Researcher: The target is an HTH dtxR-type domain-containing protein from Thermoprotei, possibly just one domain of it. Where does the nanobody sit?

Target sequence: MEKHVLTVTIDLNALAHRLIGSKKQYIRPQELAYELSISVRSAGKLLSRLAKMGYVEKWSKNLYRIKH

Starting nanobody: QVQLQESGGGLVQAGGSLRLSCAASGNISSLYTIGWYRQAPGKERELVASIVGDNGIVYADSVKGRFTISRDNAKNTVYLQMNSLKPEDTAVYYCAASNRVTVDPSGDVTDVIDYWGQGTQVTVSS

Backbone model:
Amino acid sequence: MEKHVLTVTIDLNALAHRLIGSKKQYIRPQELAYELSISVRSAGKLLSRLAKMGYVEKWSKNLYRIKH
Amino acid sequence: QVQLQESGGGLVQAGGSLRLSCAASGNISSLYTIGWYRQAPGKERELVASIVGDNGIVYADSVKGRFTISRDNAKNTVYLQMNSLKPEDTAVYYCAASNRVTVDPSGDVTDVIDYWGQGTQVTVSS
Repeated sequence: MEKHVLTVTIDLNALAHRLIGSKKQYIRPQELAYELSISVRSAGKLLSRLAKMGYVEKWSKNLYRIKH
Repeated sequence: QVQLQESGGGLVQAGGSLRLSCAASGNISSLYTIGWYRQAPGKERELVASIVGDNGIVYADSVKGRFTISRDNAKNTVYLQMNSLKPEDTAVYYCAASNRVTVDPSGDVTDVIDYWGQGTQVTVSS
């Protein structure tokens, strides 16, 4: 029996603006996961993508700096 | 409102080279993920290479070391340099642009393609 699976679509520019608007200097994957109600693994992938886009910078293993 | 136009396709012998260009028009920024996809006859469309800015580059394993993606933001153009071409590289090559992703419950993050070009044929003879 197939279970129903919920998939979320995220606009990366909108996410970036939300992070910048939060006034935070840093964010952890765990914090983003909590805010978006997604897994920590997914949050890490999103932050890595935002880093490639220039919105954040990987500061250490589990910490990203938000570029203001 | 974004239009993508590919050029540079053609017929080439195995071992040869081609350079594809994707000219973007409309309201596209350097922050979009822009990439090349290809579709061979009877196969599904697959990612070849993608780029976000100057540093976010991804290649399919089958093309690593042979293909190079680059971006000229002043010309709003993305290039795919294809070297050491093989008959299995024969396909229609599509330029694609993405600013969205999907996140499924398993945690997979996948690009959502917002715009596609019309495609350009690359044929590698042997």

Modeller: Along a strand near the target's N-terminus and the neighbouring helices. With each chain numbered sequentially, not by an antibody scheme, CDR3 residues N99, V101 and V103 pair their backbones with target L12, I10 and V8. All structures and binding effects here are computed, so they are presumably sensible estimates but are not measurements.

Researcher: What does D104Y do in CDR3?

Modeller: Predicted binding is greatly improved, and this candidate becomes the incumbent. Aspartate only grazes target T7, whereas tyrosine rests against it, probably helped by its broad ring. Binder S30, Y32 and V103 also gain contacts with target N13, K52 and V8, respectively.

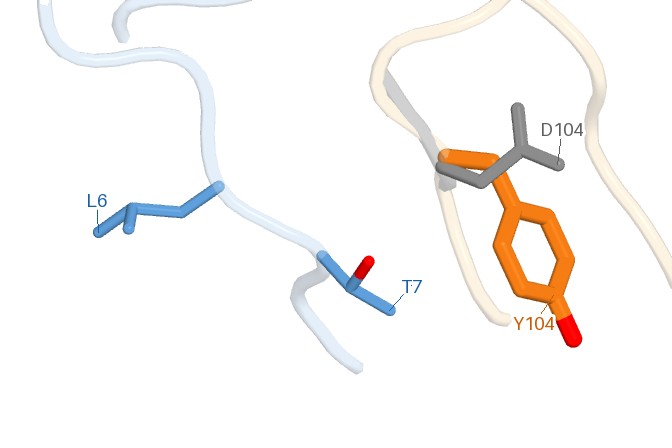
D104Y beside target L6 and T7, with the old side chain gray, the new one orange and target residues blue. The close-ups each come from a single predicted structure, whose polar contacts are dashed; the text follows the consensus of the predictions, so the two can differ.

Researcher: And D54A, in CDR2?

Modeller: The modelled interaction gets stronger, so the edit stays. Either residue makes a backbone hydrogen bond with target K52, while binder N99 gains hydrogen bonds to target D11 and N13. The unchanged local contact doesn't explain the benefit, which may be indirect.

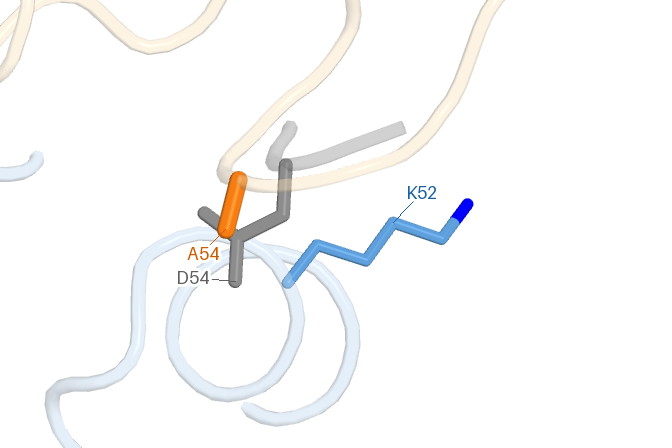
D54A beside target K52.

Researcher: What about T102N with P105R, in CDR3?

Modeller: This candidate is predicted to bind better, and both edits carry forward. Threonine only brushes the target strand; asparagine contacts L6 and hydrogen-bonds to T9. Proline lies against target V5 to T7; arginine keeps the V5 contact, adds backbone hydrogen bonds with V5 and T7, and forms a salt bridge with E2. Binder Y104 shifts from target T7 to H4 and V5. Replacing proline frees a backbone NH, which may extend the strand pairing, but neither edit can be credited alone.

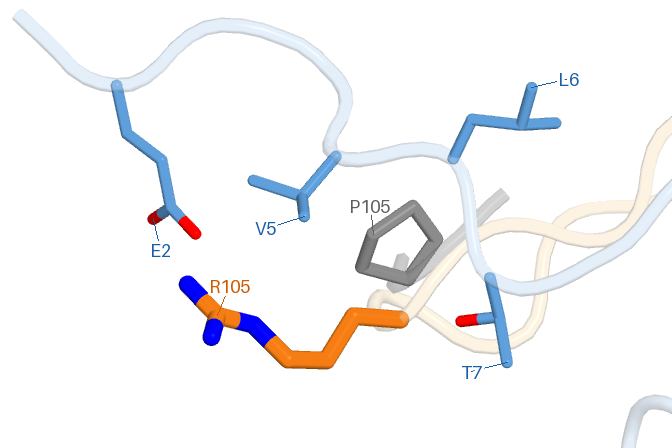
P105R with target E2, V5, L6 and T7.

Researcher: How does R100K fare, earlier in that loop?

Modeller: Predicted binding is reduced, so the incumbent stands. Both side chains are positive and lie along target T9, I10 and D11. Arginine's flat guanidinium group may fit better, though the contacts show no difference.

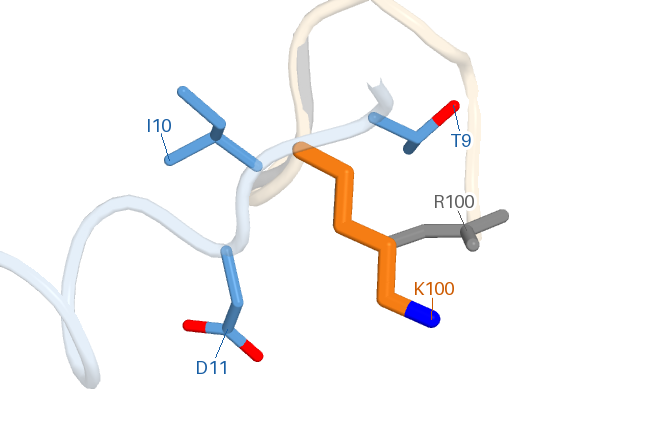
R100K with target T9, I10 and D11.

Researcher: And R100N together with V103T?

Modeller: The modelled interface deteriorates sharply, and the candidate cannot be placed reliably on the target. In the incumbent, R100 lies along the target strand and V103 nestles against target V8 and I38. Shortening the first or making the second polar could each cost packing.

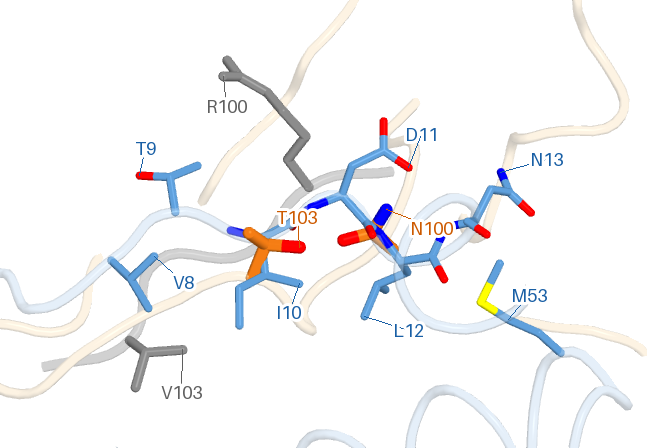
V103T and R100N laid onto the incumbent's pose, near target V8 to N13 and M53.

Researcher: What happens with Y104I and G107D, both in CDR3?

Modeller: The pair is predicted to be strongly deleterious. Tyrosine touches target H4, V5 and L6, but isoleucine reaches only V5. Aspartate trades glycine's backbone hydrogen bond to target S42 for contacts with S39, R41 and K45. Binder V103 also loses a backbone bond to target T7 and its packing against V8, suggesting that one or both edits loosen the strand pairing.

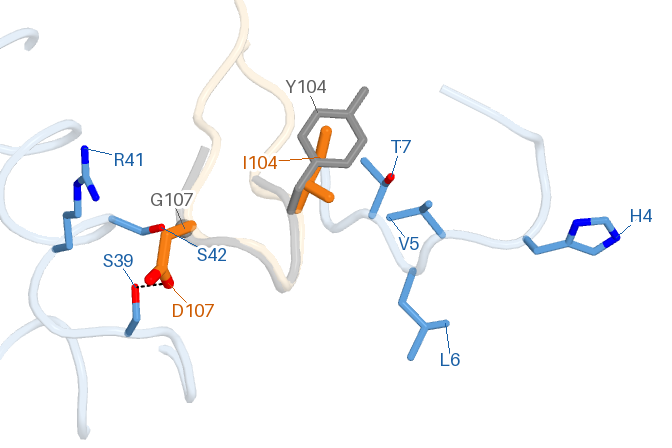
G107D and Y104I with target H4 to T7, S39, R41 and S42.

Researcher: And S106A, nearby?

Modeller: Predicted binding is essentially unchanged, and the incumbent keeps serine. The hydrogen bond to target R41 uses the binder's backbone and survives, so the hydroxyl appears dispensable.

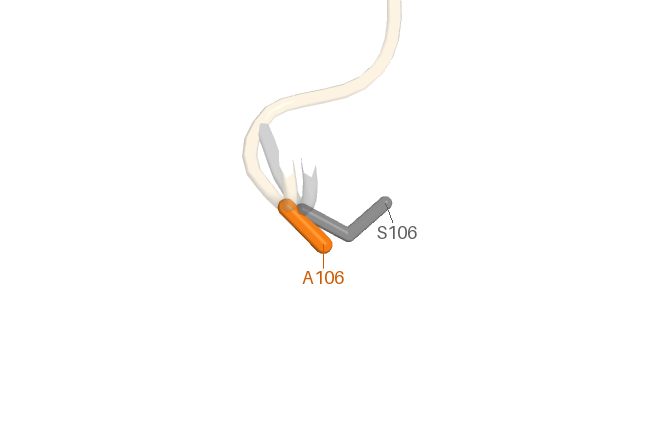
S106A, with no target residue close enough to be drawn.

Researcher: What does S30F do in CDR1?

Modeller: The modelled interaction gets weaker. Phenylalanine retains serine's backbone hydrogen bond to target N13 and adds packing there, but a hydrophobic ring may be a poor partner for that polar amide.

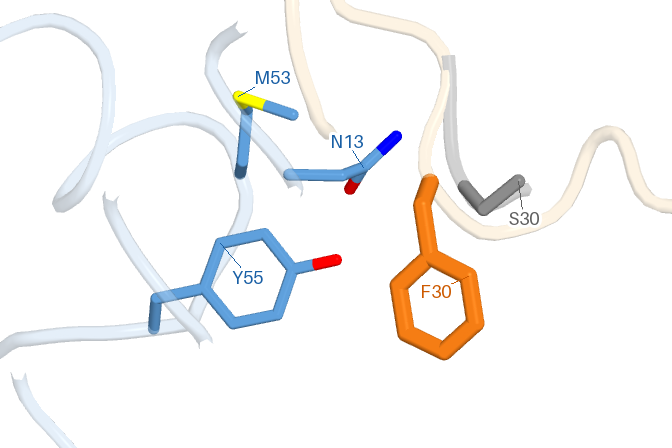
S30F with target N13, M53 and Y55.

Researcher: And S30V?

Modeller: It is predicted to bind far worse. Valine also keeps the bond and presses against target N13, while binder V101 gains contact with target R49. Valine is smaller than phenylalanine, so bulk alone can't explain this. The position may prefer serine's polarity or conformational freedom.

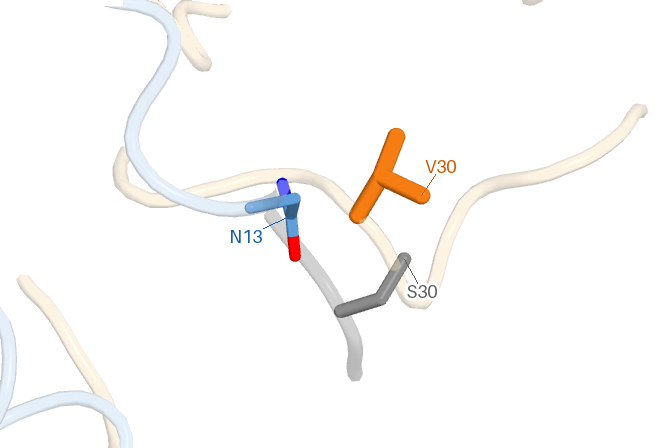
S30V beside target N13.

Researcher: Back in CDR3, what about R105H?

Modeller: The edit is predicted to be neutral and isn't kept. Histidine loses the salt bridge to target E2 but preserves the V5 packing and the backbone bonds with V5 and T7. Those seem to matter more than the charge.

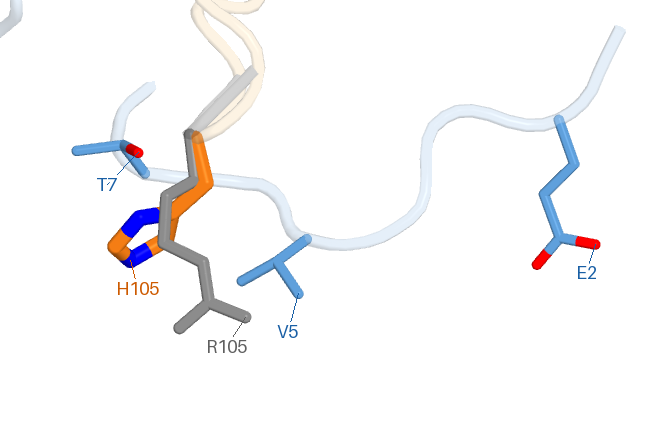
R105H with target E2, V5 and T7.

Researcher: And D111W, further along the loop?

Modeller: Predicted binding is greatly reduced. The salt bridge to target R49 gives way to packing against target L12. A large aromatic ring may be hard to accommodate where a small polar group meets that arginine.

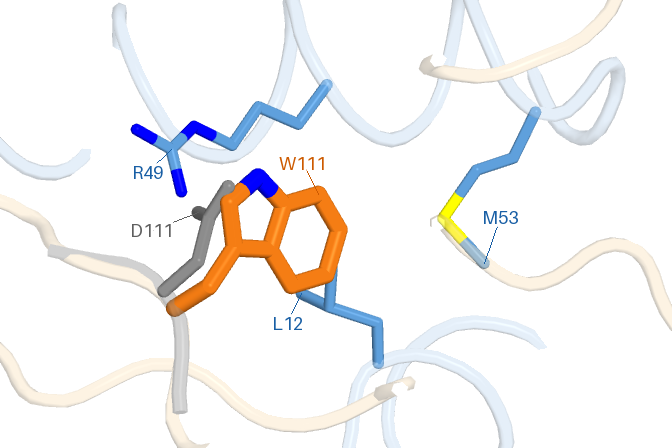
D111W with target L12, R49 and M53.

Researcher: How about T33S in CDR1, combined with G107D?

Modeller: The modelled interaction gets much weaker. Position 33 makes no lasting target contact either way. D107 hydrogen-bonds to target S39, S42 and K45 and leans on R41, but binder S106 and D108 lose their bonds to R41. Both candidates carrying G107D fare badly, which suggests the loop needs glycine's compactness or flexibility, although that edit never appears alone.

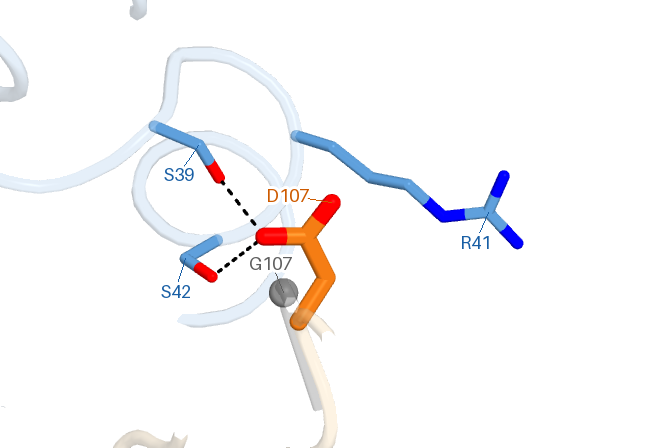
G107D with target S39, R41 and S42.

Researcher: What about R100K with R105L?

Modeller: This candidate is predicted to bind worse. Lysine keeps the contacts with target T9 to D11, while leucine loses the E2 salt bridge but holds on to V5 and T7. R100K alone gives a comparable setback, so leucine may cost little.

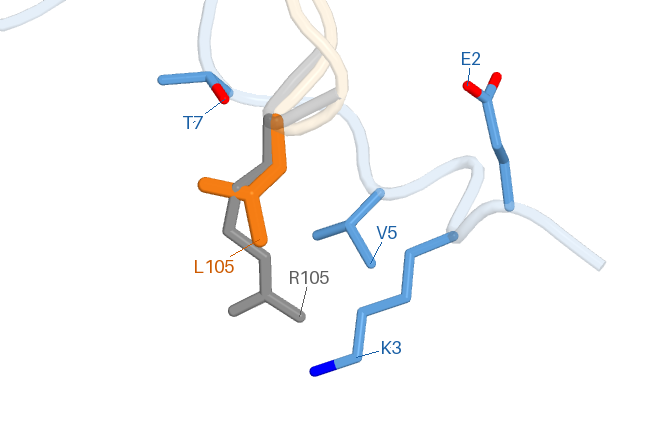
R105L with target E2, K3, V5 and T7.

Researcher: And D108N, also in CDR3?

Modeller: The modelled interaction holds about steady, so aspartate stays. Asparagine gives up the salt bridge with target R41 and only skims R41, S42 and K45. That charge pair apparently contributes little, as is common for surface salt bridges.

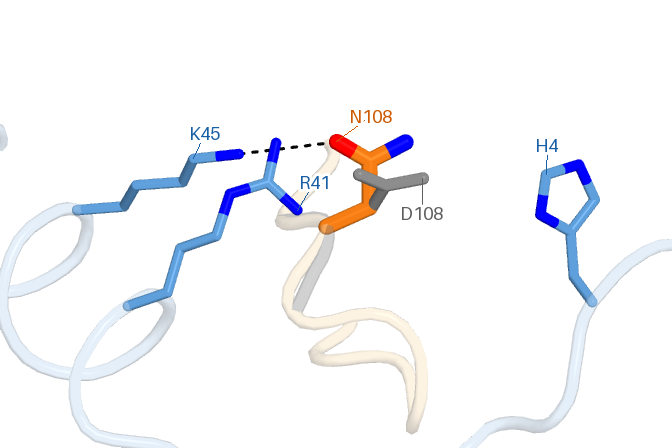
D108N with target H4, R41 and K45.

Researcher: What does V101F do in the paired stretch?

Modeller: The modelled interface deteriorates. Phenylalanine keeps valine's backbone bond with target I10 and its contact with L12, and also reaches L46 and R49. However, binder N99 loses its hydrogen bonds to target D11 and N13. The ring may gain its packing by disturbing that neighbour.

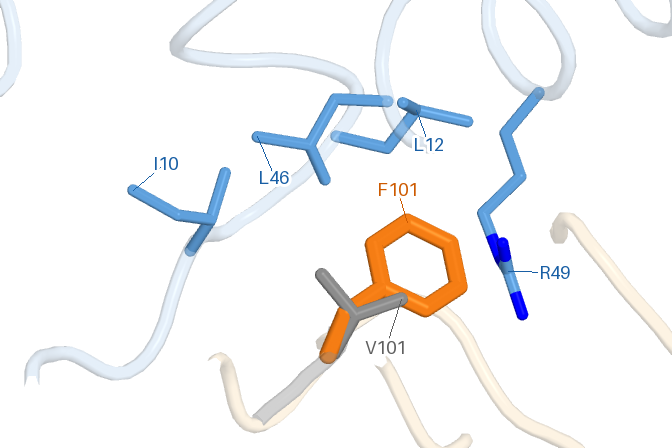
V101F with target I10, L12, L46 and R49.

Researcher: And D111N?

Modeller: Predicted binding stays about the same, and the incumbent remains. A hydrogen bond to target R49 replaces the salt bridge. Set beside D111W, this suggests that a small polar partner suffices, charged or not.

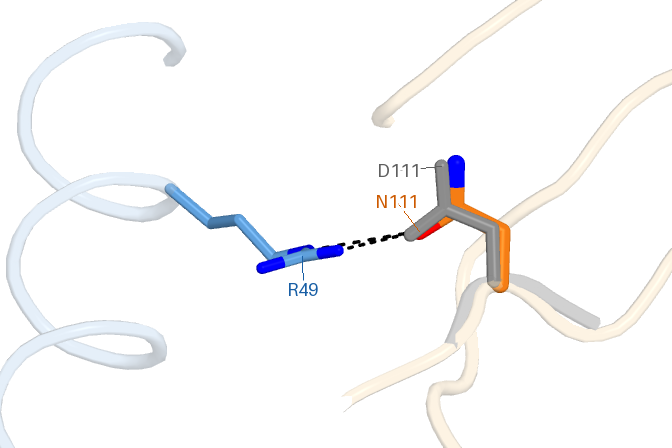
D111N beside target R49.

Researcher: Which design comes out best overall?

Modeller: The one carrying D54A, T102N, D104Y and P105R. It is predicted to bind far better than the starting nanobody, with a confidently modelled interface.

Final sequence: QVQLQESGGGLVQAGGSLRLSCAASGNISSLYTIGWYRQAPGKERELVASIVGANGIVYADSVKGRFTISRDNAKNTVYLQMNSLKPEDTAVYYCAASNRVNVYRSGDVTDVIDYWGQGTQVTVSS

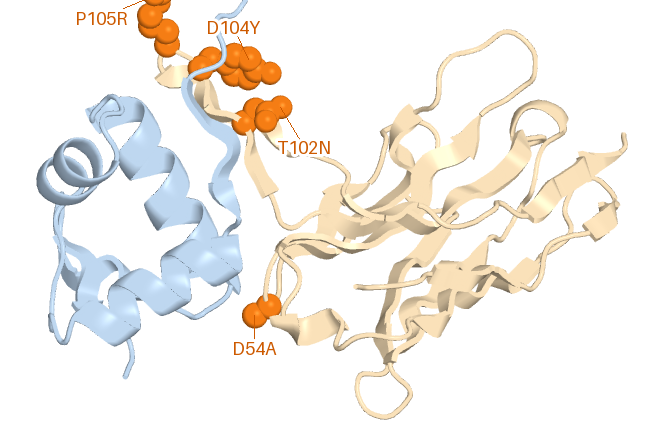
The final complex, with the target pale blue, the binder pale orange and side chains that differ from the start as orange spheres.

Researcher: So what does this target want from a binder?

Modeller: The predictions favor a CDR3 that pairs its backbone with target V5 to L12, through binder positions 99, 101, 103 and 105. Along that stretch they prefer tyrosine at 104, arginine at 100 and compact valine at 101, with N99's hydrogen bonds intact. Asparagine at 102, valine at 103 and glycine at 107 look worth keeping, though that evidence comes from paired edits. Elsewhere they favor serine at 30, alanine over aspartate at 54, and a small polar residue at 111 facing target R49.

The salt bridges from binder 105, 108 and 111 each appear individually dispensable, as does the hydroxyl at 106. The predictions argue against hydrophobic replacements at 30 and large rings at 101 or 111, all of which make new contacts yet weaken the modelled interaction.